# Antibody Fv edits at the interface with ribosomal protein eL31

The target was large ribosomal subunit protein eL31 from Haloarcula marismortui.

Target sequence: SASDFEERVVTIPLRDARAEPNHKRADKAMILIREHLAKHFSVDEDAVRLDPSINEAAWARGRANTPSKIRVRAARFEEEGEAIVEAETAE

Starting Fv, numbered sequentially along each chain: VH: QVQLVQSGAEVKKPGASVKVSCKASGYAFTSSPINWMRQAPGQGLEWMGWINPSSGDTKYADKFQGRVTFTLDTSISTAYMELSRLRSDDTAVYYCARPFYSQPFLLYWGQGTLVTVSS VL: DVVMTQSPLSLPVTLGQPASISCRSSQSLVDSKGKTDLHWYLQKPGQSPQLLIYKVSNRASGVPDRFSGSGSGTDFTLKISRVEAEDVGVYYCMQNLQGLYTFGQGTKLEIK

Folding the sequences together gives this model.
């Protein structure tokens, strides 16, 4: 039987994004978030959809001060027989 | 945890207005629209419309167009539904609910607010 | 203006027996991308509605596998393979094609 969708609050480390130049940190943070969620929910990274609130949370302290981690609420859904993962900020 | 907490029960006379609040917590208030439904005693659920906290856009079901107004106070993460020119058949439990991000179905529901309209 | 029609409206069932609820729409619920946004909710006595099945056949979190949904186009079915006492309540189908939400009239399931 197929499992129910699973909703989880996940803490995602973002320290590796701080190694990027300031103008690339948002892109790297989004990559890290997608990679982490894809692994956690066993889906392809292109099946991960992130609410704009996550990007806004990553930049809440300004461009130069990416947080070391972010808490998101994520859930797995079925669309046309394929799994997707959606996430929004849990703060 | 996502919570939608609604204001308490109200008793109103015909012709009056009522304003029901829906306070959101546990998520970024702008992530999804707040939908409003009602349920008259012994009756089914009826969708009234939605308001999008990120844009302020509203959509009202045709039946309620002109009598219902949705508003927001984003500083306290609260949505409001105001229904005017109340009639006895507006007696119902009113619910707020939201989907998860981009999904179309309503996942998180408030506890409901009983509004009684009687002379 | 999509009309959703449920049958039966009242469904007395013996514990442990199967139950089936029909939902019909006045027009096809299949969008231009082939997706069907037909969902089922359960409202237990004294509670707010809760999502049971989304997009025709997918169980929501925590919903037992004795619940299943099926159908296409305009005709949809919710089945309970073995009714338990906790399944008492009113079942609603709901569609949101074109950004407008419409509920069926509800099916009240009771243990007889």
């Amino acid at each position: 039987s197929a499992s129910d969708f699973e909703e989880r609050v996940v803490t995602i480390p973002l320290r590796d994004a701080r190694a990027e130049p300031n103008h690339k940190r948002a892109d790297k943070a989004m990559i890290l978030i997608r990679e982490h969620l894809a692994k956690h929910f066993s889906v392809d990274e292109d099946a991960v959809r992130l609410d704009p609130s996550i990007n806004e949370a990553a930049w809440a302290r300004g461009r130069a001060n990416t947080p070391s981690k972010i808490r998101v609420r994520a859930a797995r859904f079925e669309e046309e027989g394929e799994a997707i993962v959606e996430a929004e900020t849990a703060e | 945890q996502v919570q939608l907490v609604q204001s308490g029960a109200e008793v109103k006379k015909p012709g009056a207005s009522v304003k029901v609040s829906c306070k959101a917590s546990g998520y970024a208030f702008t992530s999804s629209p707040i939908n409003w439904m009602r349920q008259a005693p012994g009756q089914g659920l009826e969708w009234m419309g939605w308001i999008n906290p990120s844009s302020g856009d509203t959509k009202y079901a045709d039946k309620f167009q002109g009598r219902v107004t949705f508003t927001l106070d984003t500083s306290i993460s609260t949505a409001y539904m105001e229904l005017s020119r109340l009639r006895s058949d507006d007696t119902a439990v009113y619910y707020c609910a939201r989907p998860f991000y981009s999904q179309p179905f309503l996942l998180y529901w408030g506890q409901g607010t009983l509004v009684t309209v009687s002379s | 203006d999509v009309v959703m029609t449920q049958s039966p409206l009242s469904l007395p069932v013996t514990l442990g027996q199967p139950a089936s609820i029909s939902c019909r729409s006045s027009q096809s619920l299949v969008d231009s991308k082939g997706k069907t946004d037909l969902h089922w909710y359960l409202q237990k006595p004294g509670q707010s509605p809760q999502l049971l099945i989304y997009k025709v056949s997918n169980r929501a979190s925590g919903v037992p596998d004795r619940f299943s949904g099926s159908g296409s186009g305009t005709d949809f079915t919710l089945k309970i393979s073995r009714v338990e006492a906790e399944d008492v309540g009113v079942y609603y189908c709901m569609q949101n094609l074109q950004g407008l939400y419409t509920f069926g009239q509800g099916t009240k399931l009771e243990i007889k």

All structures and binding outcomes below came from a predictive model, and none was measured experimentally.

## CDR-H3 and the light-chain loops

Step 1 made heavy-chain Q103W + light-chain S61L. The glutamine lay against target F77 and hydrogen-bonded to E86, while the serine bonded to the backbone of target F5. The pair slightly underperformed in silico, and the starting design remained the parent sequence. The tryptophan added contact with target E79 and I84, and the leucine with E6, but light-chain K55 lost its salt bridge to target E79, which may have offset the extra packing.

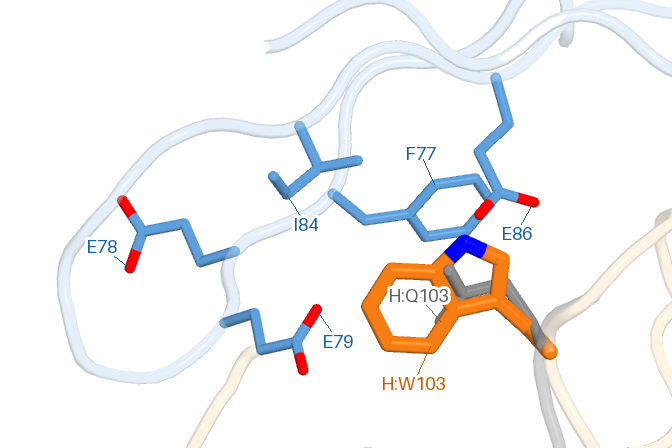
Heavy-chain Q103W, with the old side chain in gray, the new one in orange and target F77, E79, I84 and E86 in blue. The close-ups each come from a single predicted structure, whose polar contacts are dashed; the discussion ignores those that don't recur across predictions.

Step 2 tried heavy-chain F100Y + light-chain G34R. The phenylalanine covered target strand residues R73, A74, A75, F77, E86, A87 and E88, whereas the glycine only grazed target E80. The variant was predicted to bind more weakly and was dropped. The tyrosine bonded to the backbone of target R73 and E86 but packed less broadly, and the arginine formed no salt bridge. A hydroxyl may suit this patch less well than a bare ring.

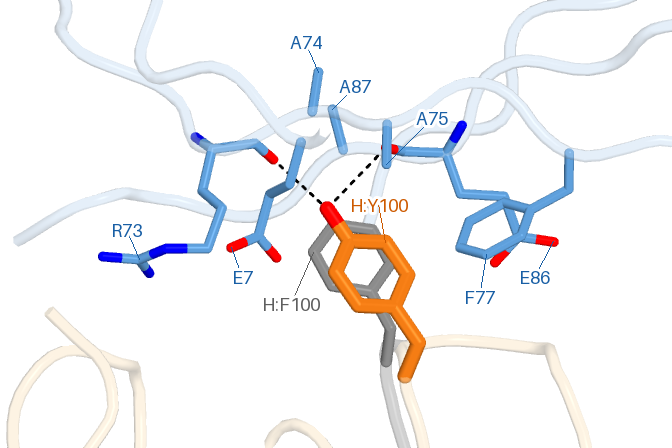
Heavy-chain F100Y beside target R73, A75, F77 and E86.

Step 3 combined heavy-chain Y101F + light-chain V30L + light-chain A60F. The tyrosine rested on target R49, L50, D51, P52 and E86 and bonded to the L50 backbone; neither light-chain residue had a steady target partner. This design was predicted to bind more tightly and became the parent sequence. The pose shifted, placing heavy-chain F101 on target R73, A74, A75, E86, A87 and E88, the strand patch previously covered by heavy-chain F100. Light-chain F60 met target F5. Losing the hydroxyl plausibly let the ring settle over the small alanines, although no edit was tested alone.

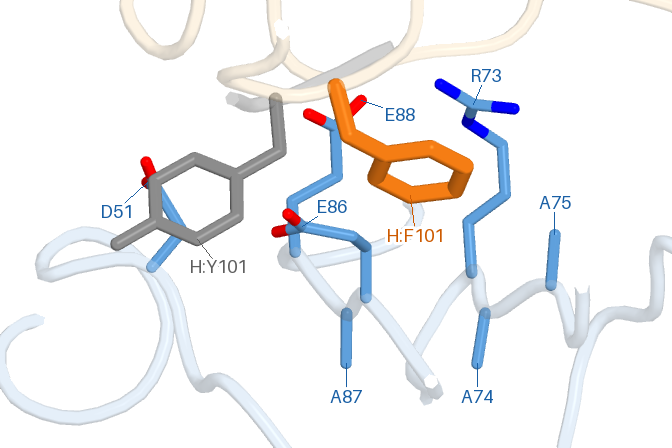
Heavy-chain Y101F with target D51, R73, A74, A75 and E86 to E88.

Step 4 introduced heavy-chain F101Y + light-chain N96A, changing the ring on the strand patch and a CDR-L3 residue without lasting target contact. Predicted binding was greatly impaired, so the parent sequence stood. The pose shifted and the tyrosine returned to target R49, L50 and D51. This suggested that the hydroxyl governed where the ring sat, though the light-chain edit may have contributed to the loss.

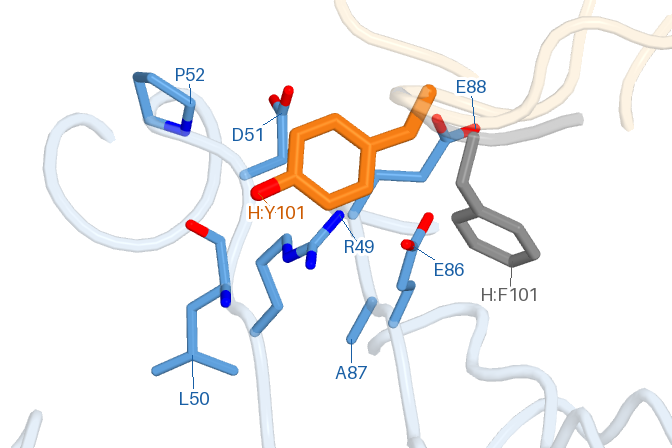
Heavy-chain F101Y near target R49 to P52 and E86 to E88.

## CDR-H1 and the flanks of CDR-H3

Step 5 paired heavy-chain A28S + light-chain Y101I. The alanine touched target T89 and E91, and the tyrosine had no steady target contact. By the model, the variant was less likely to bind, and it was discarded. The serine only brushed the alanine's former partners. Either this looser fit or an indirect effect of removing the CDR-L3 ring could have been responsible.

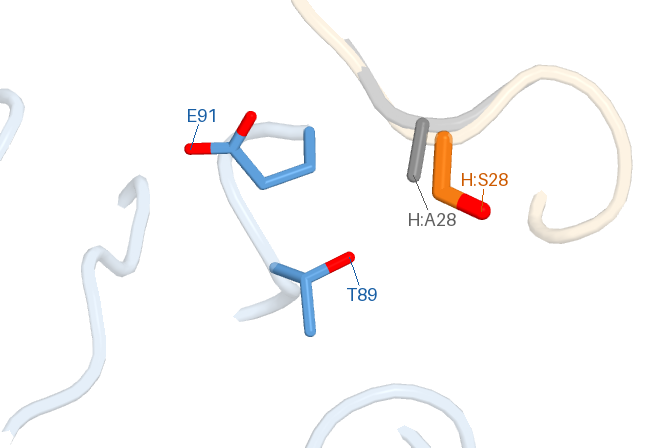
Heavy-chain A28S beside target T89 and E91.

In step 6, heavy-chain S31H + Q103G replaced a serine that skimmed target D51, S53 and E88 and a glutamine that engaged target F77 and E86. The edits were predicted to be harmful and were not kept. In a shifted pose, the histidine reached target P52 and S53 and bonded to E56, while the glycine scarcely met E86. Losing the glutamine's contacts, and perhaps loosening CDR-H3, may have outweighed the histidine's gains.

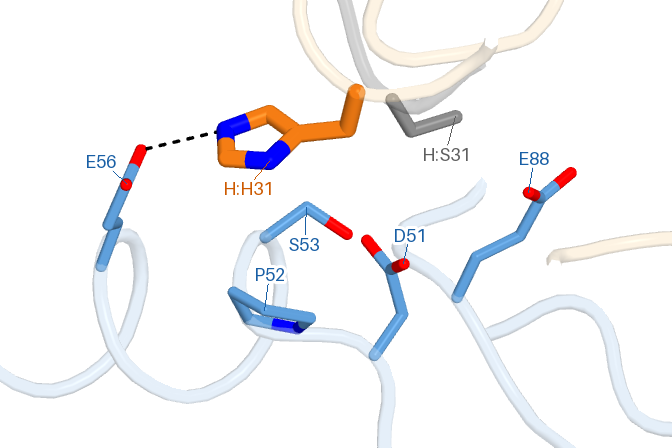
Heavy-chain S31H with target D51, P52, S53, E56 and E88.

Step 7 made heavy-chain F101H + Y108W. The phenylalanine occupied the strand patch, and the tyrosine hydrogen-bonded to target E7 and R73. The design underperformed in silico and was set aside. The pose moved, with the histidine bonding to target D51 and the tryptophan lying against R73 without the former hydrogen bonds. A more polar ring at heavy-chain position 101 again appeared to prefer the surface around target D51.

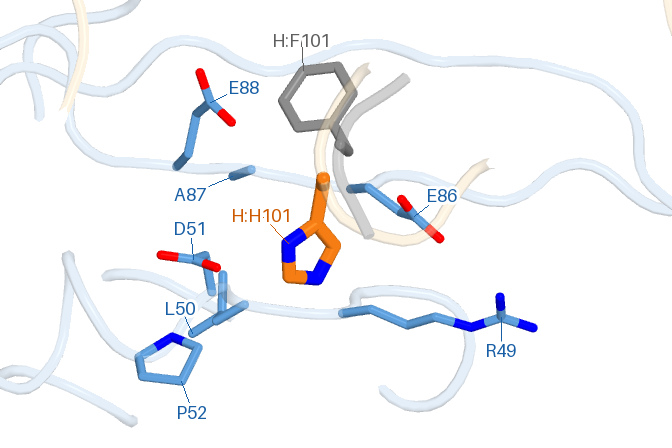
Heavy-chain F101H near target R49 to P52 and E86 to E88.

Step 8 tested heavy-chain A28S + heavy-chain S102L + light-chain L38V. The alanine contacted target T89 and E91, the serine grazed E86, and the light-chain leucine had no regular target partner. Binding was predicted to weaken, leaving the parent sequence in place. Heavy-chain L102 made only a backbone hydrogen bond to target E86, and heavy-chain S28 hardly reached the target. Heavy-chain F101 lost contact with target A75 and heavy-chain Y108 its bond to target R73, suggesting a less well seated CDR-H3.

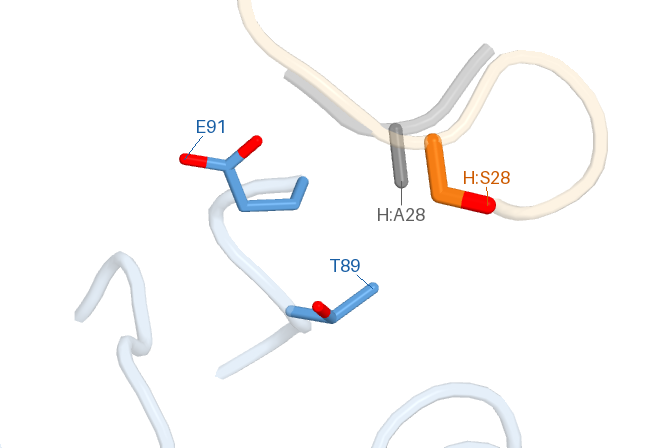
Heavy-chain A28S shown with target T89 and E91.

Step 9 introduced heavy-chain Y108K + light-chain N58R. The tyrosine bonded to target E7 and R73, while the asparagine touched target E79 and bonded to the E80 backbone. The model made this variant far less likely to bind, and it was rejected. The arginine formed salt bridges with target D4 and E78, but the lysine found no stable partner, the pose shifted, and heavy-chain F100 left target F77. New charge pairs at the edge apparently could not replace those contacts.

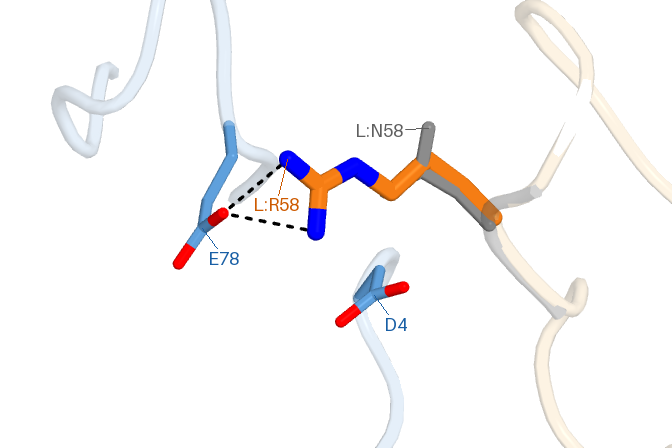
Light-chain N58R with target D4 and E78, the old binder overlaid on the new pose.

Step 10 applied heavy-chain A28S + S102L to the alanine against target T89 and E91 and the serine just within reach of E86. The pair slightly outperformed the parent sequence in silico and replaced it. Heavy-chain S28 now hydrogen-bonded to target T89. Heavy-chain L102 lay against target R49, D51 and E86, probably using the carbon portions of those side chains, and its backbone bonded to E86. Step 8 differed only by light-chain L38V, which therefore appeared harmful in that setting.

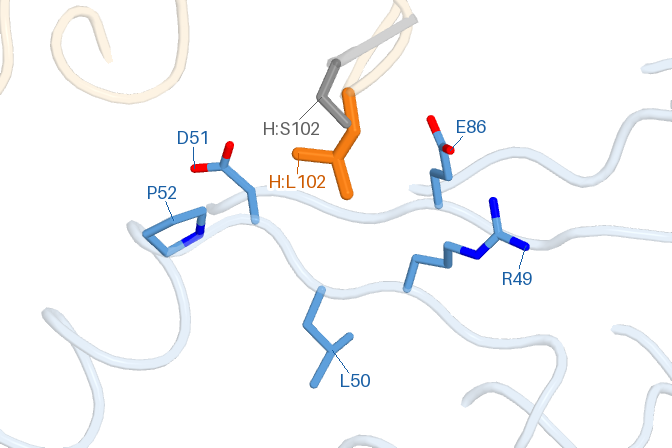
Heavy-chain S102L beside target R49, L50, D51, P52 and E86.

## The periphery and the CDR-H3 tip

Step 11 made light-chain L38V + Y101I, at positions without steady target contact. The variant was predicted to bind much more weakly and was not retained. Neither new residue engaged the target, yet heavy-chain S28 lost its packing against target T89, and heavy-chain G26 switched its bond from target E91 to R73. Smaller side chains may have altered support for the binding loops, but direct contacts did not explain the loss.

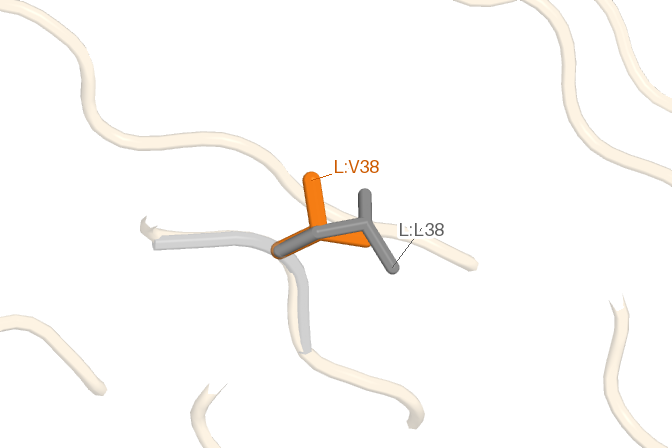
Light-chain L38V, with the old binder overlaid on the new pose and no target residue near enough to draw.

Step 12 combined heavy-chain S28T + heavy-chain L102A + light-chain F60I. The serine bonded to target T89, the leucine touched R49, D51 and E86, and the phenylalanine met F5. These edits were predicted to impair binding severely and were abandoned. In a shifted pose, the threonine still bonded to target T89 and the isoleucine still touched F5, but the alanine kept only the backbone bond to E86. Lost leucine packing was a plausible cause, though it was not isolated.

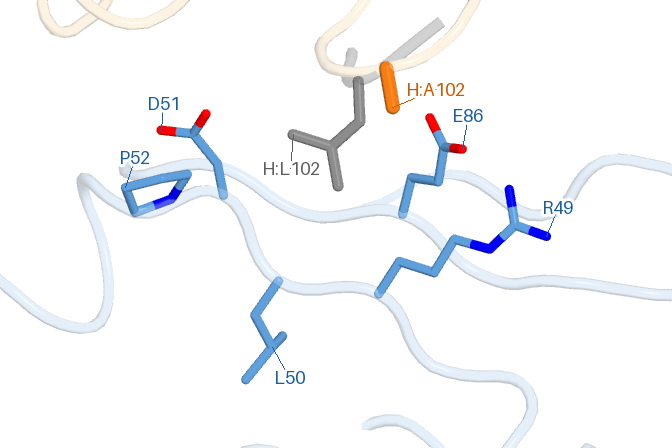
Heavy-chain L102A near target R49, D51 and E86.

In step 13, light-chain V56N + Q98N changed residues in CDR-L2 and CDR-L3 that had no persistent contact with the target. The edits were predicted to improve binding and entered the parent sequence. Neither asparagine engaged the target, while heavy-chain F101 lost contact with target E7 and light-chain K35 lost its salt bridge to target E79. The contacts offered no explanation for the gain.

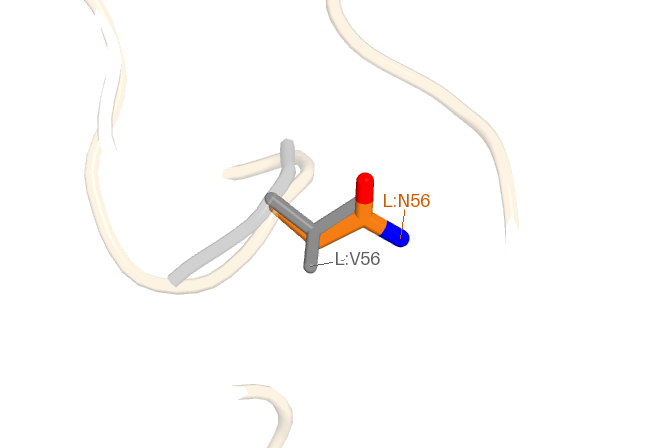
Light-chain V56N, with no target residue close enough to show.

Step 14 tried heavy-chain F101R + L102Q, replacing the ring on the strand patch and the leucine against target R49, D51 and E86. The design underperformed by a wide margin in silico, and the parent sequence was kept. The pose changed as the arginine formed salt bridges with target D51 and E86, and the glutamine held no steady contact. Despite its acidic residues, this surface seemed to favor nonpolar packing over charge pairing.

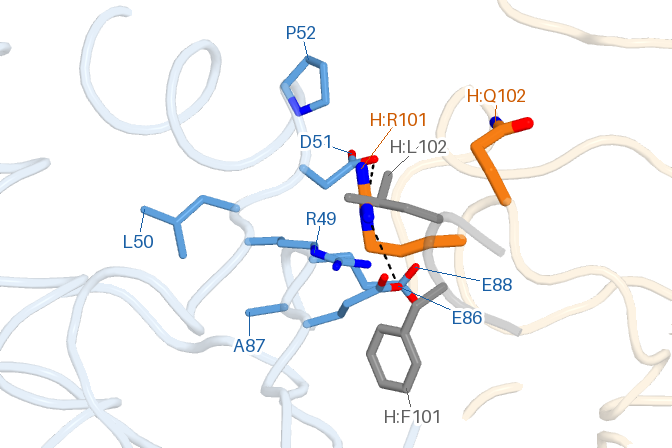
Heavy-chain F101R + L102Q with target R49 to P52 and E86 to E88.

Step 15 tested heavy-chain D57E + light-chain K33N + light-chain L38V, none at a position in regular contact with the target. The set was predicted to be harmless but offered no advantage, so it was not adopted. The new residues also stayed unengaged, although heavy-chain L107 and Y108 gained contact with target F5. Any cost of light-chain L38V thus seemed to depend on the surrounding sequence.

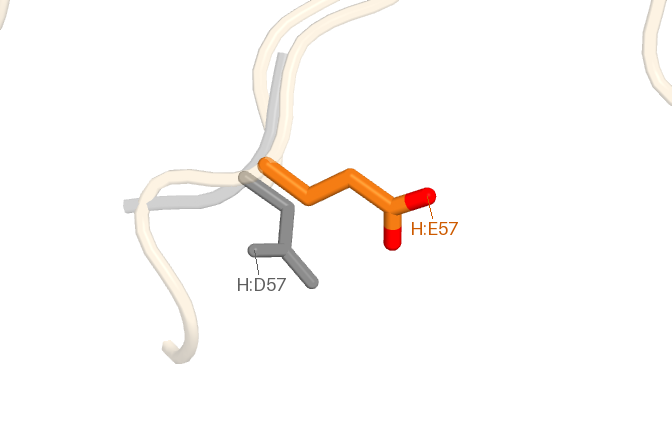
Heavy-chain D57E, with no target residue within drawing distance.

Step 16 made heavy-chain F101Y + Q103T. The phenylalanine covered the strand patch, and the glutamine lay against target F77 and E86 and bonded to the latter. Much weaker binding was predicted, and the edits were dropped. The pose shifted, the tyrosine again bonded to the target L50 backbone, and the threonine retained F77 but lost E86. The resemblance to step 4 implicated the hydroxyl, possibly compounded by the shorter threonine.

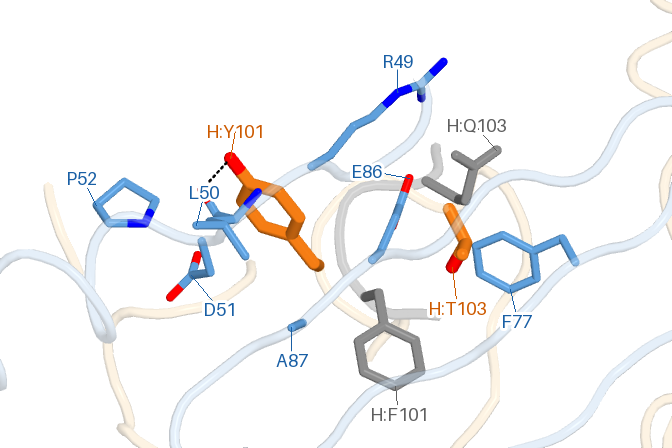
Heavy-chain F101Y + Q103T beside target R49 to P52, F77 and E86.

## The interface as a whole

The best design came from step 13 and carried heavy-chain A28S + Y101F + S102L and light-chain V30L + V56N + A60F + Q98N. It far outperformed the starting design in silico, with moderate confidence in its predicted interface.

Final sequence: VH: QVQLVQSGAEVKKPGASVKVSCKASGYSFTSSPINWMRQAPGQGLEWMGWINPSSGDTKYADKFQGRVTFTLDTSISTAYMELSRLRSDDTAVYYCARPFFLQPFLLYWGQGTLVTVSS VL: DVVMTQSPLSLPVTLGQPASISCRSSQSLLDSKGKTDLHWYLQKPGQSPQLLIYKNSNRFSGVPDRFSGSGSGTDFTLKISRVEAEDVGVYYCMQNLNGLYTFGQGTKLEIK

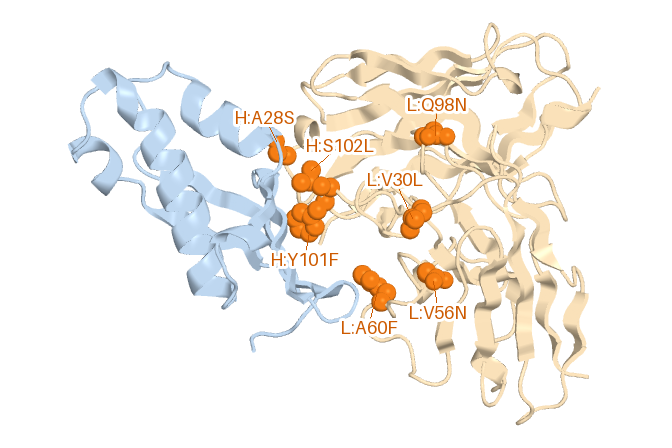
The whole final complex, with the target in pale blue, the binder in pale orange and side chains that differ from the start as orange spheres.

The predictions favored a nonpolar CDR-H3 tip: heavy-chain F100 on target A75 and F77, heavy-chain F101 across target R73 to A75 and E86 to E88, and heavy-chain L102 against target R49, D51 and E86. Around it they favored hydrogen-bonding side chains, with heavy-chain Q103 reaching target E86, heavy-chain Y108 reaching target E7 and R73, and heavy-chain S28 and S31 reaching target T89. Aromatic light-chain Y54 and F60 met target F5, while light-chain K35 and K55 paired with target E80 and E79, respectively.

Designs fared worse in the model when they carried tyrosine at heavy-chain position 100, a polar or charged residue at heavy-chain 101, or replacements for heavy-chain L102, Q103 or Y108. Added salt bridges did not rescue variants that lost central packing, and shrinking light-chain L38 or Y101 was risky even without direct target contact. Because edits were made in groups, these preferences remained inferences. Overall, the predictions favored keeping phenylalanine on the target's strand patch and preserving the hydrogen bonds around it.